# Designing a minibinder against serine acetyltransferase

A tryptophan in a loop is the landmark of this site on serine acetyltransferase from Bacteroides. The helices on either side present leucine, isoleucine, methionine and phenylalanine, along with arginines. Whether each change helps or hurts binding is computed rather than measured, as is every structure described here.

Target sequence: MNIIELLLSLQLRGWYRIPHFMLALLGLEIPKQVIFNDKNLGGVKFVHRSPGTILHPMTRLGKNVHIYQNVTIGKSRPWDATQKEGGCYIMDDAIICAGAKLLFSDKTLIVGKGTVIGANAVLTQSTGDYEIWAGIPARKIGIRK

Starting binder, a three-helix design of 63 residues: SDEALRIVEEMAAPLFKIVERAPEMTGAERARLPKKAEDEFDAVDTNDIAALERFIEKLQGLN

The predicted pose of the binder on its target:
């Protein structure tokens, strides 16, 4: 486990404020409300220590998810005070590439099992399983074998 | 940055030693120690490197 993953393990064991500050020094924001599959992060990998990655509190991560740097999970309509909390579920084995933006609205945004969200893609709709999505806005461009 | 990574590594090391000792602690001690350490952290000016260094020394002293 890299230093980010170790600090998150401290958060899951009740050491929130100090690890949260240390994550912030390294350029990450990962709220304590983010749900992992178990206390060992369900095998989630913060690739290259994922600097610049910011997760929304309504994020749930499946097993063995890979999250790269500069990933943002957030609301699609920040100006809209009436937007309900949808959240973002990233299913098992998904890969969220560098710079991807996952923007949910009133419904939960689901990244399907084994799906790849390409670098700098802006995802605003749920995917199926084992798909490859890219672009701004993101569209399905392939199937992951 | 390299300085941020150094500070993080210096703060994290004593915390991991405390977590490694947790099975040897009483239930009351396990509950009290994180709160004590985090209450002391709330008084630290995190924009002041010297203050952070002094806090790191205090963390090391808990072991």
């Amino acid at each position: 486990m890299n230093i980010i993953e170790l600090l998150l393990s401290l958060q899951l064991r009740g050491w929130y404020r100090i690890p949260h500050f240390m994550l912030a020094l390294l350029g990450l924001e990962i709220p304590k409300q983010v749900i992992f599959n178990d206390k060992n992060l369900g095998g989630v990998k913060f690739v290259h220590r994922s600097p610049g990655t910011i997760l929304h509190p309504m994020t749930r991560l499946g097993k063995n998810v890979h999250i790269y740097q500069n990933v943002t999970i957030g609301k699609s309509r920040p100006w809209d005070a009436t937007q309900k909390e949808g959240g973002c579920y990233i299913m098992d084995d998904a890969i969220i590439c560098a710079g991807a933006k996952l923007l949910f609205s009133d419904k939960t945004l689901i990244v399907g099992k084994g799906t790849v969200i390409g670098a700098n893609a802006v995802l605003t709709q749920s995917t199926g399983d084992y798909e490859i999505w890219a672009g701004i806005p993101a569209r399905k461009i392939g199937i992951r074998k | 940055s390299d300085e941020a990574l150094r500070i993080v590594e210096e703060m994290a090391a004593p915390l991991f030693k405390i977590v490694e000792r947790a099975p040897e602690m009483t239930g009351a001690e396990r509950a009290r120690l994180p709160k004590k350490a985090e209450d002391e952290f709330d008084a630290v000016d995190t924009n002041d490197i010297a203050a952070l260094e002094r806090f790191i020394e205090k963390l090391q002293g808990l072991n």

Each round makes one or more replacements in the best design so far, and these are carried forward only if the variant scores above it.

## Around the target's R17, I18 and F21

Problem 1. Binder D39, in helix 2, forms a salt bridge with target R17. What does D39N do?

Solution. The variant scores about level with the starting design, which stays in place. N39 makes no lasting contact with the target, so this salt bridge appears dispensable, perhaps because binder E38 and D42 also pair with R17.

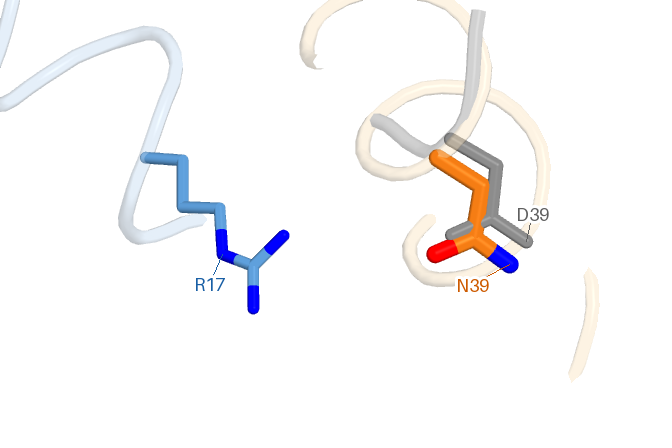
D39N near target R17, with the old side chain in gray, the new one in orange and the target in blue. Throughout, dashed lines are the polar contacts of just the one model drawn; a bond that most other predictions lack is treated as absent in the text.

Problem 2. Binder L52, in helix 3, rests against target F21. How does L52Q fare?

Solution. It is a poorer predicted binder, and the complex cannot be modelled reliably. Polar glutamine is probably a worse partner than leucine for a phenyl ring.

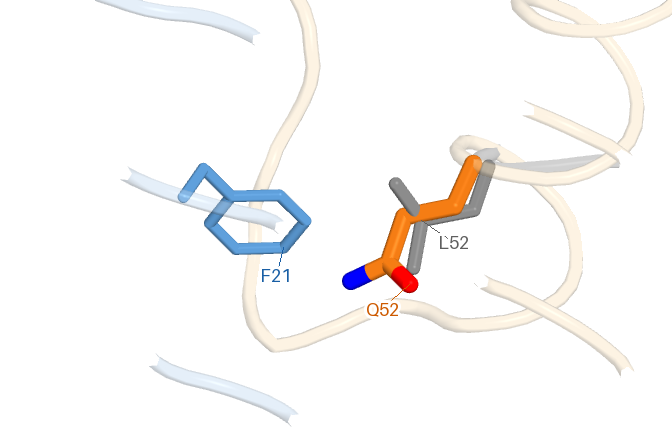
L52Q beside target F21.

Problem 3. D39A+L52Q changes both the binder's aspartate that pairs with target R17 and its leucine against target F21. What follows?

Solution. The pair scores below the starting design, with no dependable binding geometry. L52Q scores lower by itself, so it could account for the loss without any contribution from D39A.

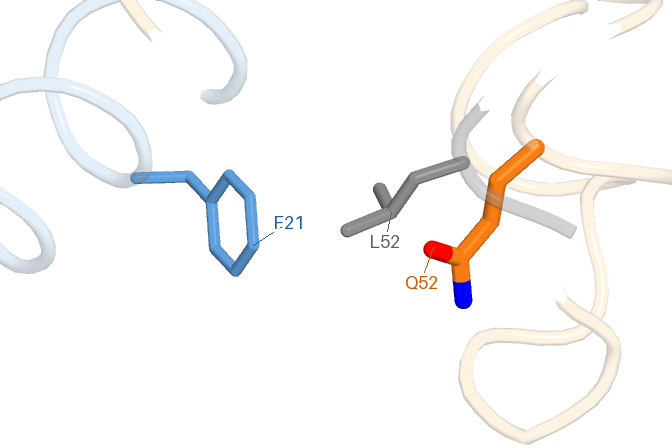
L52Q, from the paired replacement, with target F21.

Problem 4. Binder L15, in helix 1, sits among target L10, W15 and I18, while binder D39 pairs with target R17. What is the effect of L15F+D39S?

Solution. It is predicted to diminish binding, and the new contacts are uncertain. Since position 39 tolerates losing its charge in round 1, the likelier cause is a ring too bulky for leucine's space, though neither replacement is tested alone.

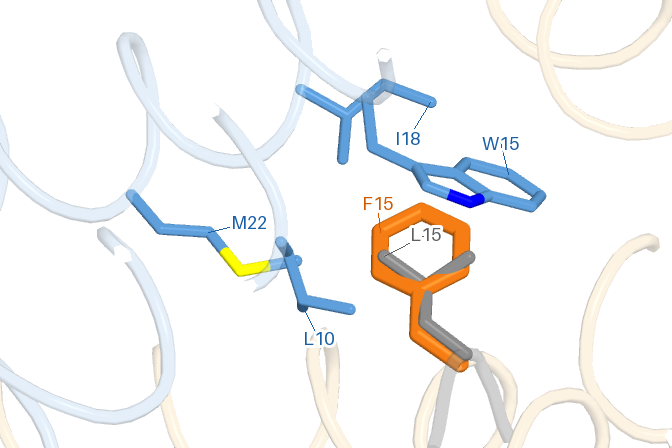
L15F among target L10, W15, I18 and M22.

Problem 5. Binder F41, in helix 2, lies against target I18 and F21. What happens with F41N?

Solution. The variant scores far below the starting design and has no well-defined placement on the target. A small amide presumably cannot cover the nonpolar surface that phenylalanine buries.

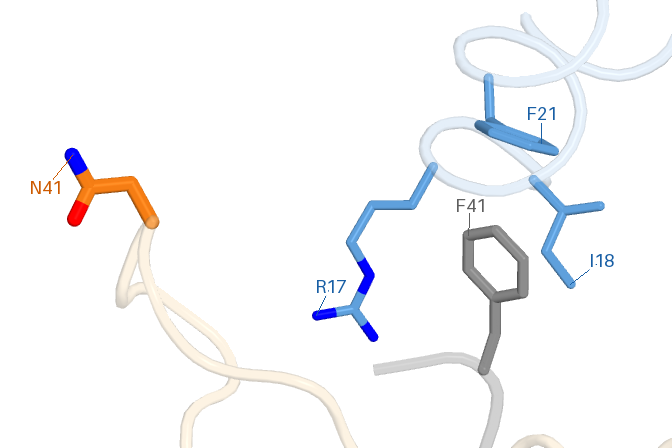
F41N overlaid on the earlier design's pose, with target R17, I18 and F21.

Problem 6. In binder helix 1, V8 touches target I3, M22, L25 and L26, and L15 touches target L10, W15 and I18. How does V8I+L15Q compare?

Solution. It is a far poorer predicted binder, with no trustworthy model of its contacts. Glutamine may put a polar group in an oily recess, and isoleucine may crowd valine's neighbours. The two effects cannot be separated.

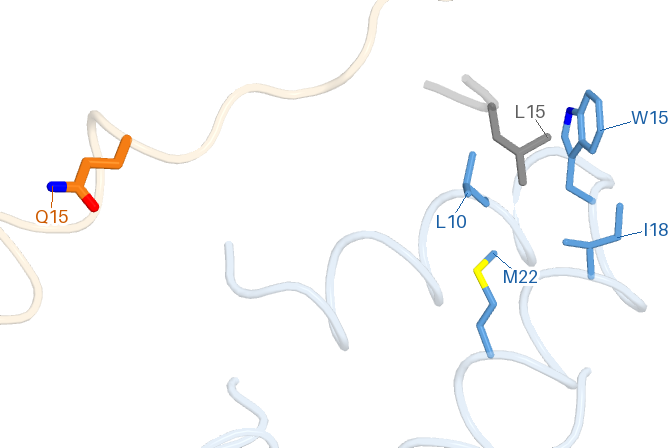
L15Q superimposed on the earlier pose, with target L10, W15, I18 and M22.

## The tryptophan loop and its surroundings

Problem 7. Binder E38, in helix 2, hydrogen-bonds to the backbone of target Y16, R17 and I18, lies against R17 and I18, and forms a salt bridge with R17. What does E38M do?

Solution. It is expected to reduce affinity sharply, and no reliable complex emerges. Backbone NH groups at the start of a helix lack partners within it, and glutamate probably caps them where this target helix begins. Methionine has similar reach but no carboxylate.

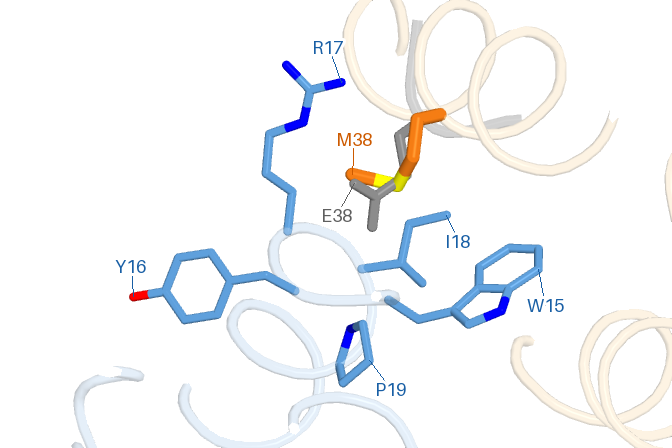
E38M laid onto the earlier pose, with target W15, Y16, R17, I18 and P19.

Problem 8. Binder L33, in helix 2, only grazes target W15. What comes of L33P?

Solution. It scores below the starting design, and its position on the target is unclear. With so little contact to lose, the likely cost is structural: proline lacks a backbone NH and, next to binder P34, may distort the helix.

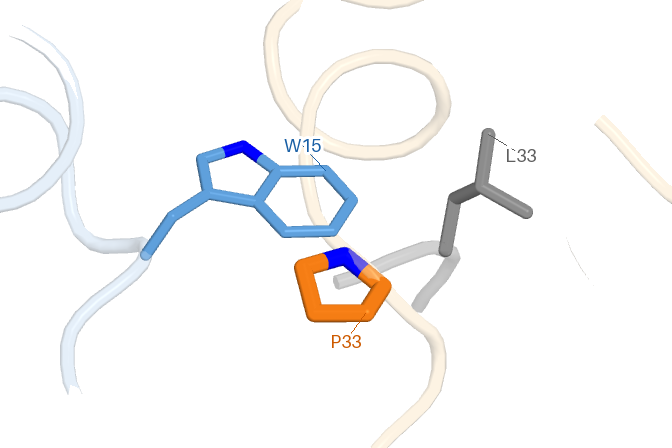
L33P overlaid on the earlier pose, near target W15.

Problem 9. L15Y replaces the binder leucine nestled among target L10, W15 and I18. How does tyrosine do there?

Solution. It is predicted to diminish binding greatly, leaving the contacts unresolved. Together with the phenylalanine and glutamine variants, this single replacement suggests that position 15 needs a side chain both nonpolar and modest in size.

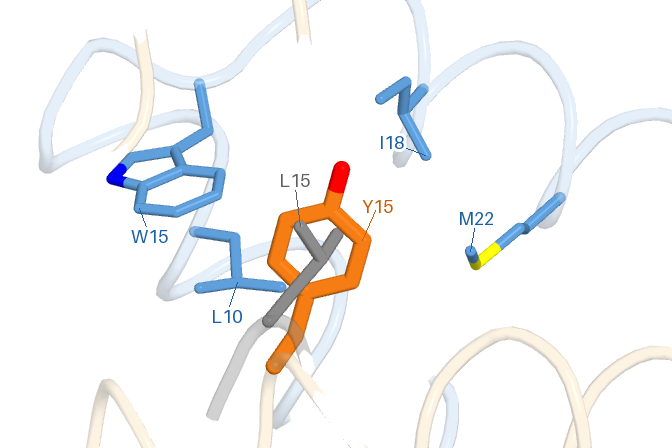
L15Y among target L10, W15, I18 and M22.

Problem 10. In binder helix 2, P34 touches target W15, while K36 has no regular partner on the target. What does P34V+K36R do?

Solution. It scores far above the starting design and becomes the best design so far. V34 still meets W15, and R36 has no steady target contact. Elsewhere, binder F16 trades target L10 for M1, binder V19 gains target L6, and binder L5 eases away from target L26. Valine may regularize the helix while keeping a nonpolar surface against the tryptophan, but the credit belongs to the pair.

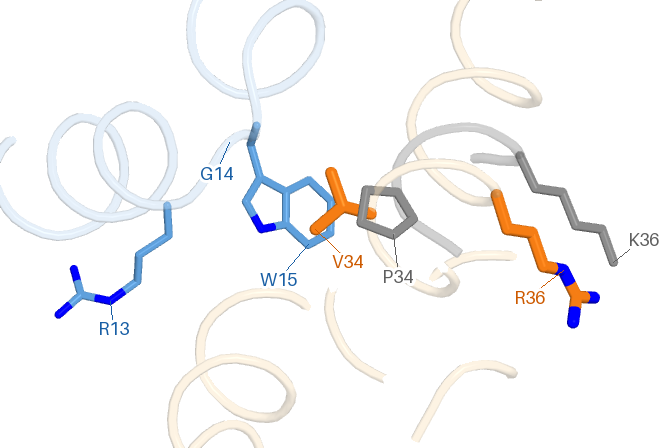
P34V+K36R with target R13, G14 and W15.

Problem 11. Binder E38 now lies along target W15 through I18 and retains its backbone hydrogen bonds. Binder F55, in helix 3, touches target I18. How does E38W+F55L fare?

Solution. This is a far poorer predicted binder than the best design so far, with no convincing bound arrangement. Tryptophan cannot accept glutamate's hydrogen bonds, which probably explains much of the loss, although leucine may also cover I18 less well.

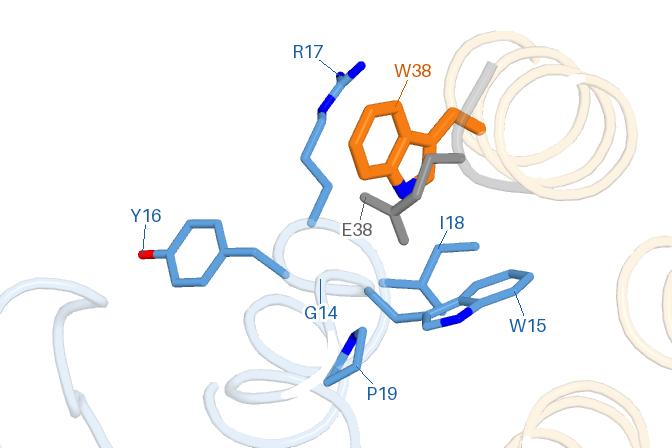
E38W beside the target stretch from G14 to P19.

Problem 12. Binder A22, in helix 1, makes no sustained contact with the target. Does A22S matter?

Solution. It scores below the best design so far. S22 has no target partner either, but its helix shifts contacts: binder L15 trades target M22 for I18, F16 trades target M1 for L10, and V19 loses target L6. Serine favors helices less than alanine does and may alter how helix 1 sits.

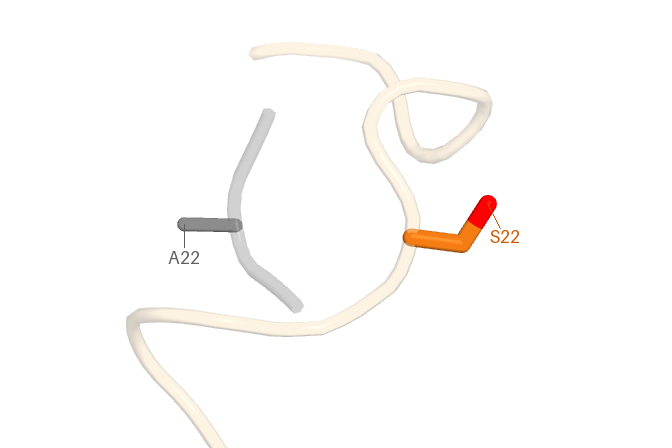
A22S with the old binder laid onto the new pose and no target residue near enough to draw.

Problem 13. Binder E38 hydrogen-bonds to the backbone of target Y16, R17 and I18. A turn away, binder D42 touches target R17 and forms a salt bridge with it. What is the effect of E38D+D42S?

Solution. The pair is expected to reduce affinity greatly, and its contacts cannot be assigned. Aspartate keeps the charge but may be too short to reach the backbone, while serine cannot form a salt bridge. Either could contribute.

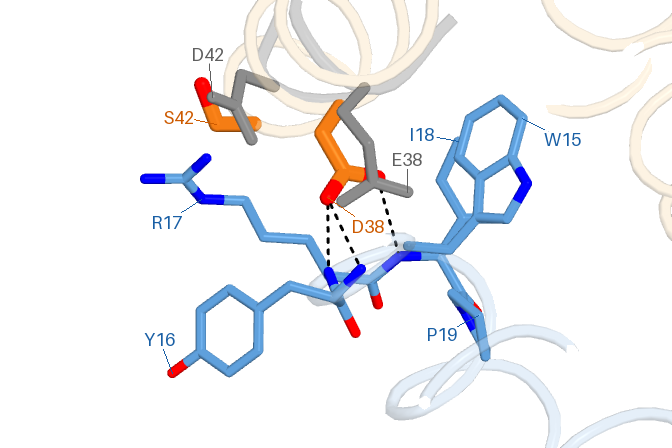
E38D+D42S with target W15, Y16, R17, I18 and P19.

## The flanking helices and the loop between them

Problem 14. Binder L5, early in helix 1, now just brushes target L26. What does L5E do?

Solution. It is predicted to boost binding and joins P34V+K36R in the best design so far. E5 has no steady target contact in this model, so contacts do not explain the gain. A charged side chain may simply suit a largely exposed position.

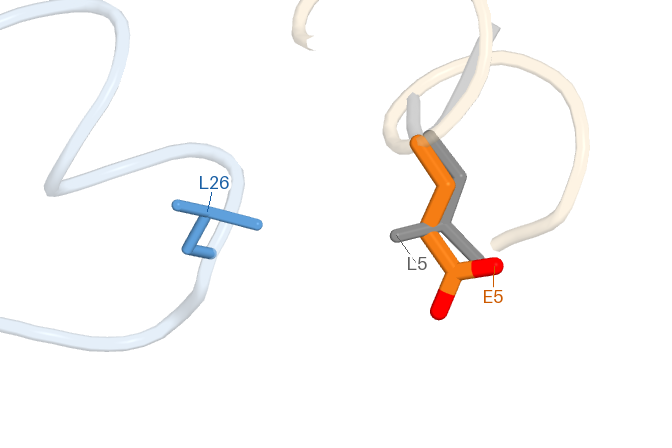
L5E near target L26.

Problem 15. Binder F41 lies against target R17, I18 and F21, and binder F55 also meets I18. How does F41H+F55R compare?

Solution. It scores far below the best design so far, and no clear binding mode is found. Both replacements bring polar groups to the hydrophobic cluster around I18. As with F41N, the probable cost is lost nonpolar packing, though each replacement's share is unknown.

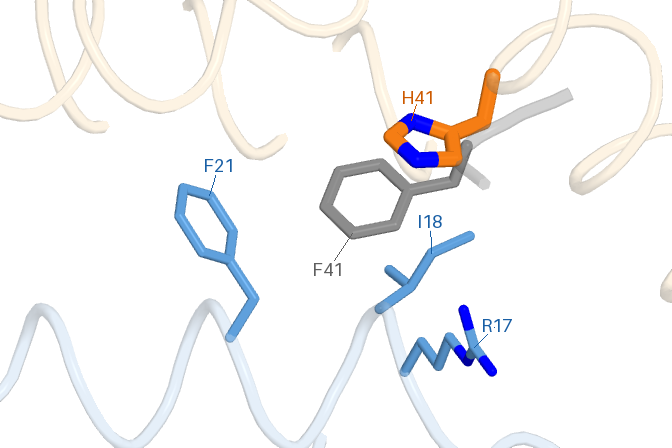
F41H superimposed on the earlier pose, with target R17, I18 and F21.

Problem 16. Binder V19, in helix 1, touches target M1 and L6, while binder E38 holds the backbone of target Y16, R17 and I18. What follows from V19I+E38K?

Solution. The variant is a far poorer predicted binder. K38 instead hydrogen-bonds to the backbone of target G14 and touches W15, and I19 meets target L10. Binder V8, F16 and L33 lose target I3, M1 and W15, respectively. Lysine donates hydrogen bonds where the target seems to need an acceptor, making it the likelier cause.

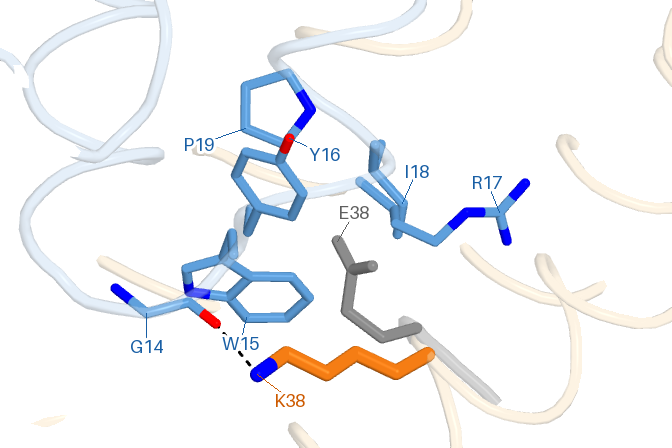
E38K beside target G14 through P19.

Problem 17. Binder F16, in helix 1, rests on target M1 and L6, and binder E38 bonds to the target backbone from Y16 to I18. How does F16L+E38R fare?

Solution. It is predicted to diminish binding severely. L16 keeps only L6, R38 merely skims target G14, and binder V19 and L33 lose target L6 and W15, respectively. Losing the glutamate cap is again a plausible reason, with the effect of F16L unresolved.

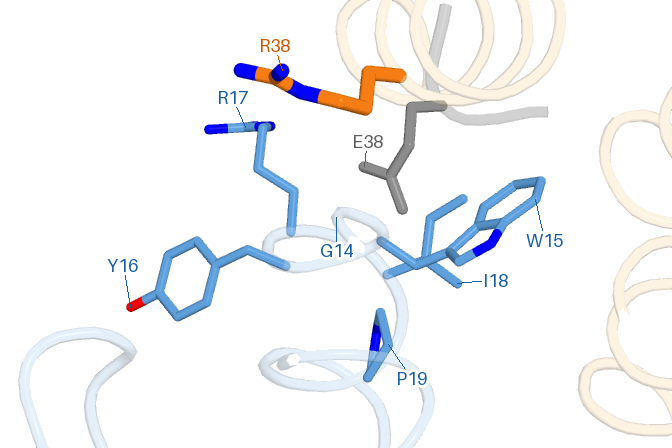
E38R beside target G14 through P19.

Problem 18. Binder A22 still has no regular target partner. What does A22S do now that L5E is present?

Solution. It again scores below the best design so far. S22 gains no steady contact, while binder V8, F16 and V19 lose target I3, M1 and L6, respectively. Both serine rounds lose the M1 and L6 contacts, suggesting an indirect effect on the seating of helix 1.

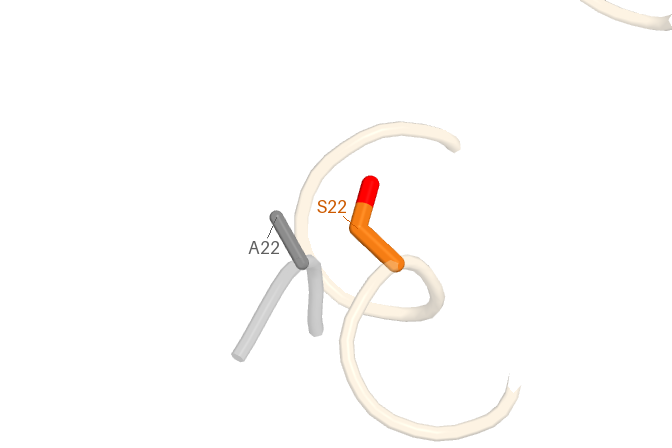
A22S, with no target residue close enough to show.

Problem 19. Binder F16 touches target M1 and L6, while binder R30, in helix 2, has no lasting target contact. What is the effect of F16R+R30E?

Solution. The pair is expected to enhance affinity and is carried forward. R16 stays against L6 and hydrogen-bonds to the backbone of M1, E30 forms a salt bridge with target R13, and binder V19 gains target L10. Arginine's long stem probably preserves some packing, while the charge reversal may turn repulsion from R13 into attraction. Neither replacement is tested separately.

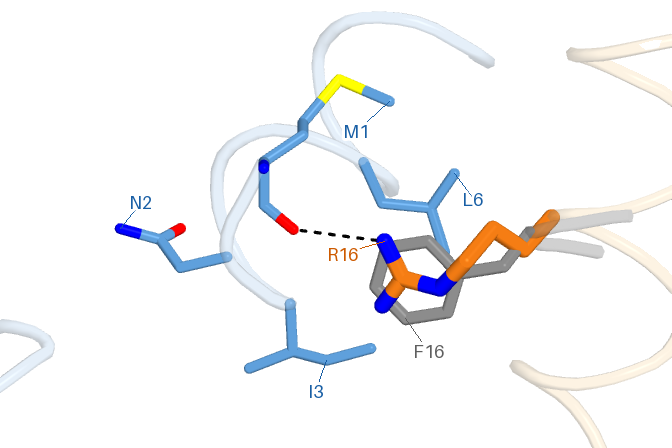
F16R with target M1, N2, I3 and L6.

## The whole interface

The overall best design carries L5E+F16R+R30E+P34V+K36R and scores far above the start. Its interface is modelled with confidence, and in it binder E5 forms a salt bridge with target R49.

Final sequence: SDEAERIVEEMAAPLRKIVERAPEMTGAEEARLVKRAEDEFDAVDTNDIAALERFIEKLQGLN

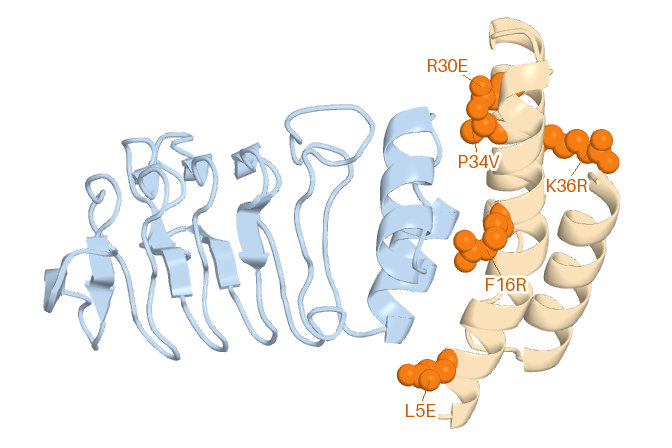
The final complex, with the target in pale blue, the binder in pale orange and side chains that differ from the start as orange spheres.

The predictions favor a glutamate at binder position 38, reaching the backbone of target Y16, R17 and I18. Every variant without it scores far lower, although only E38M is tested alone. They also favor hydrophobic binder residues around it: L15 beside target L10 and W15, F41 across target I18 and F21, and L52 against F21. Binder V8, M11 and F55 extend that surface, though their separate contributions are untested.

For the binder near target W15, the predictions prefer V34 together with R36 to the original proline and lysine. At the edges they favor charged binder residues: E5 near target R49, and the combination of R16 at target M1 with E30 opposite target R13. Binder D42 keeps its salt bridge to target R17, whereas that of D39 seems optional.

The changes they disfavor are polar side chains in the hydrophobic centre, aromatic rings at position 15, and residues that may unsettle the binder's helices, such as serine at 22 or proline at 33, even where there is little direct contact to lose.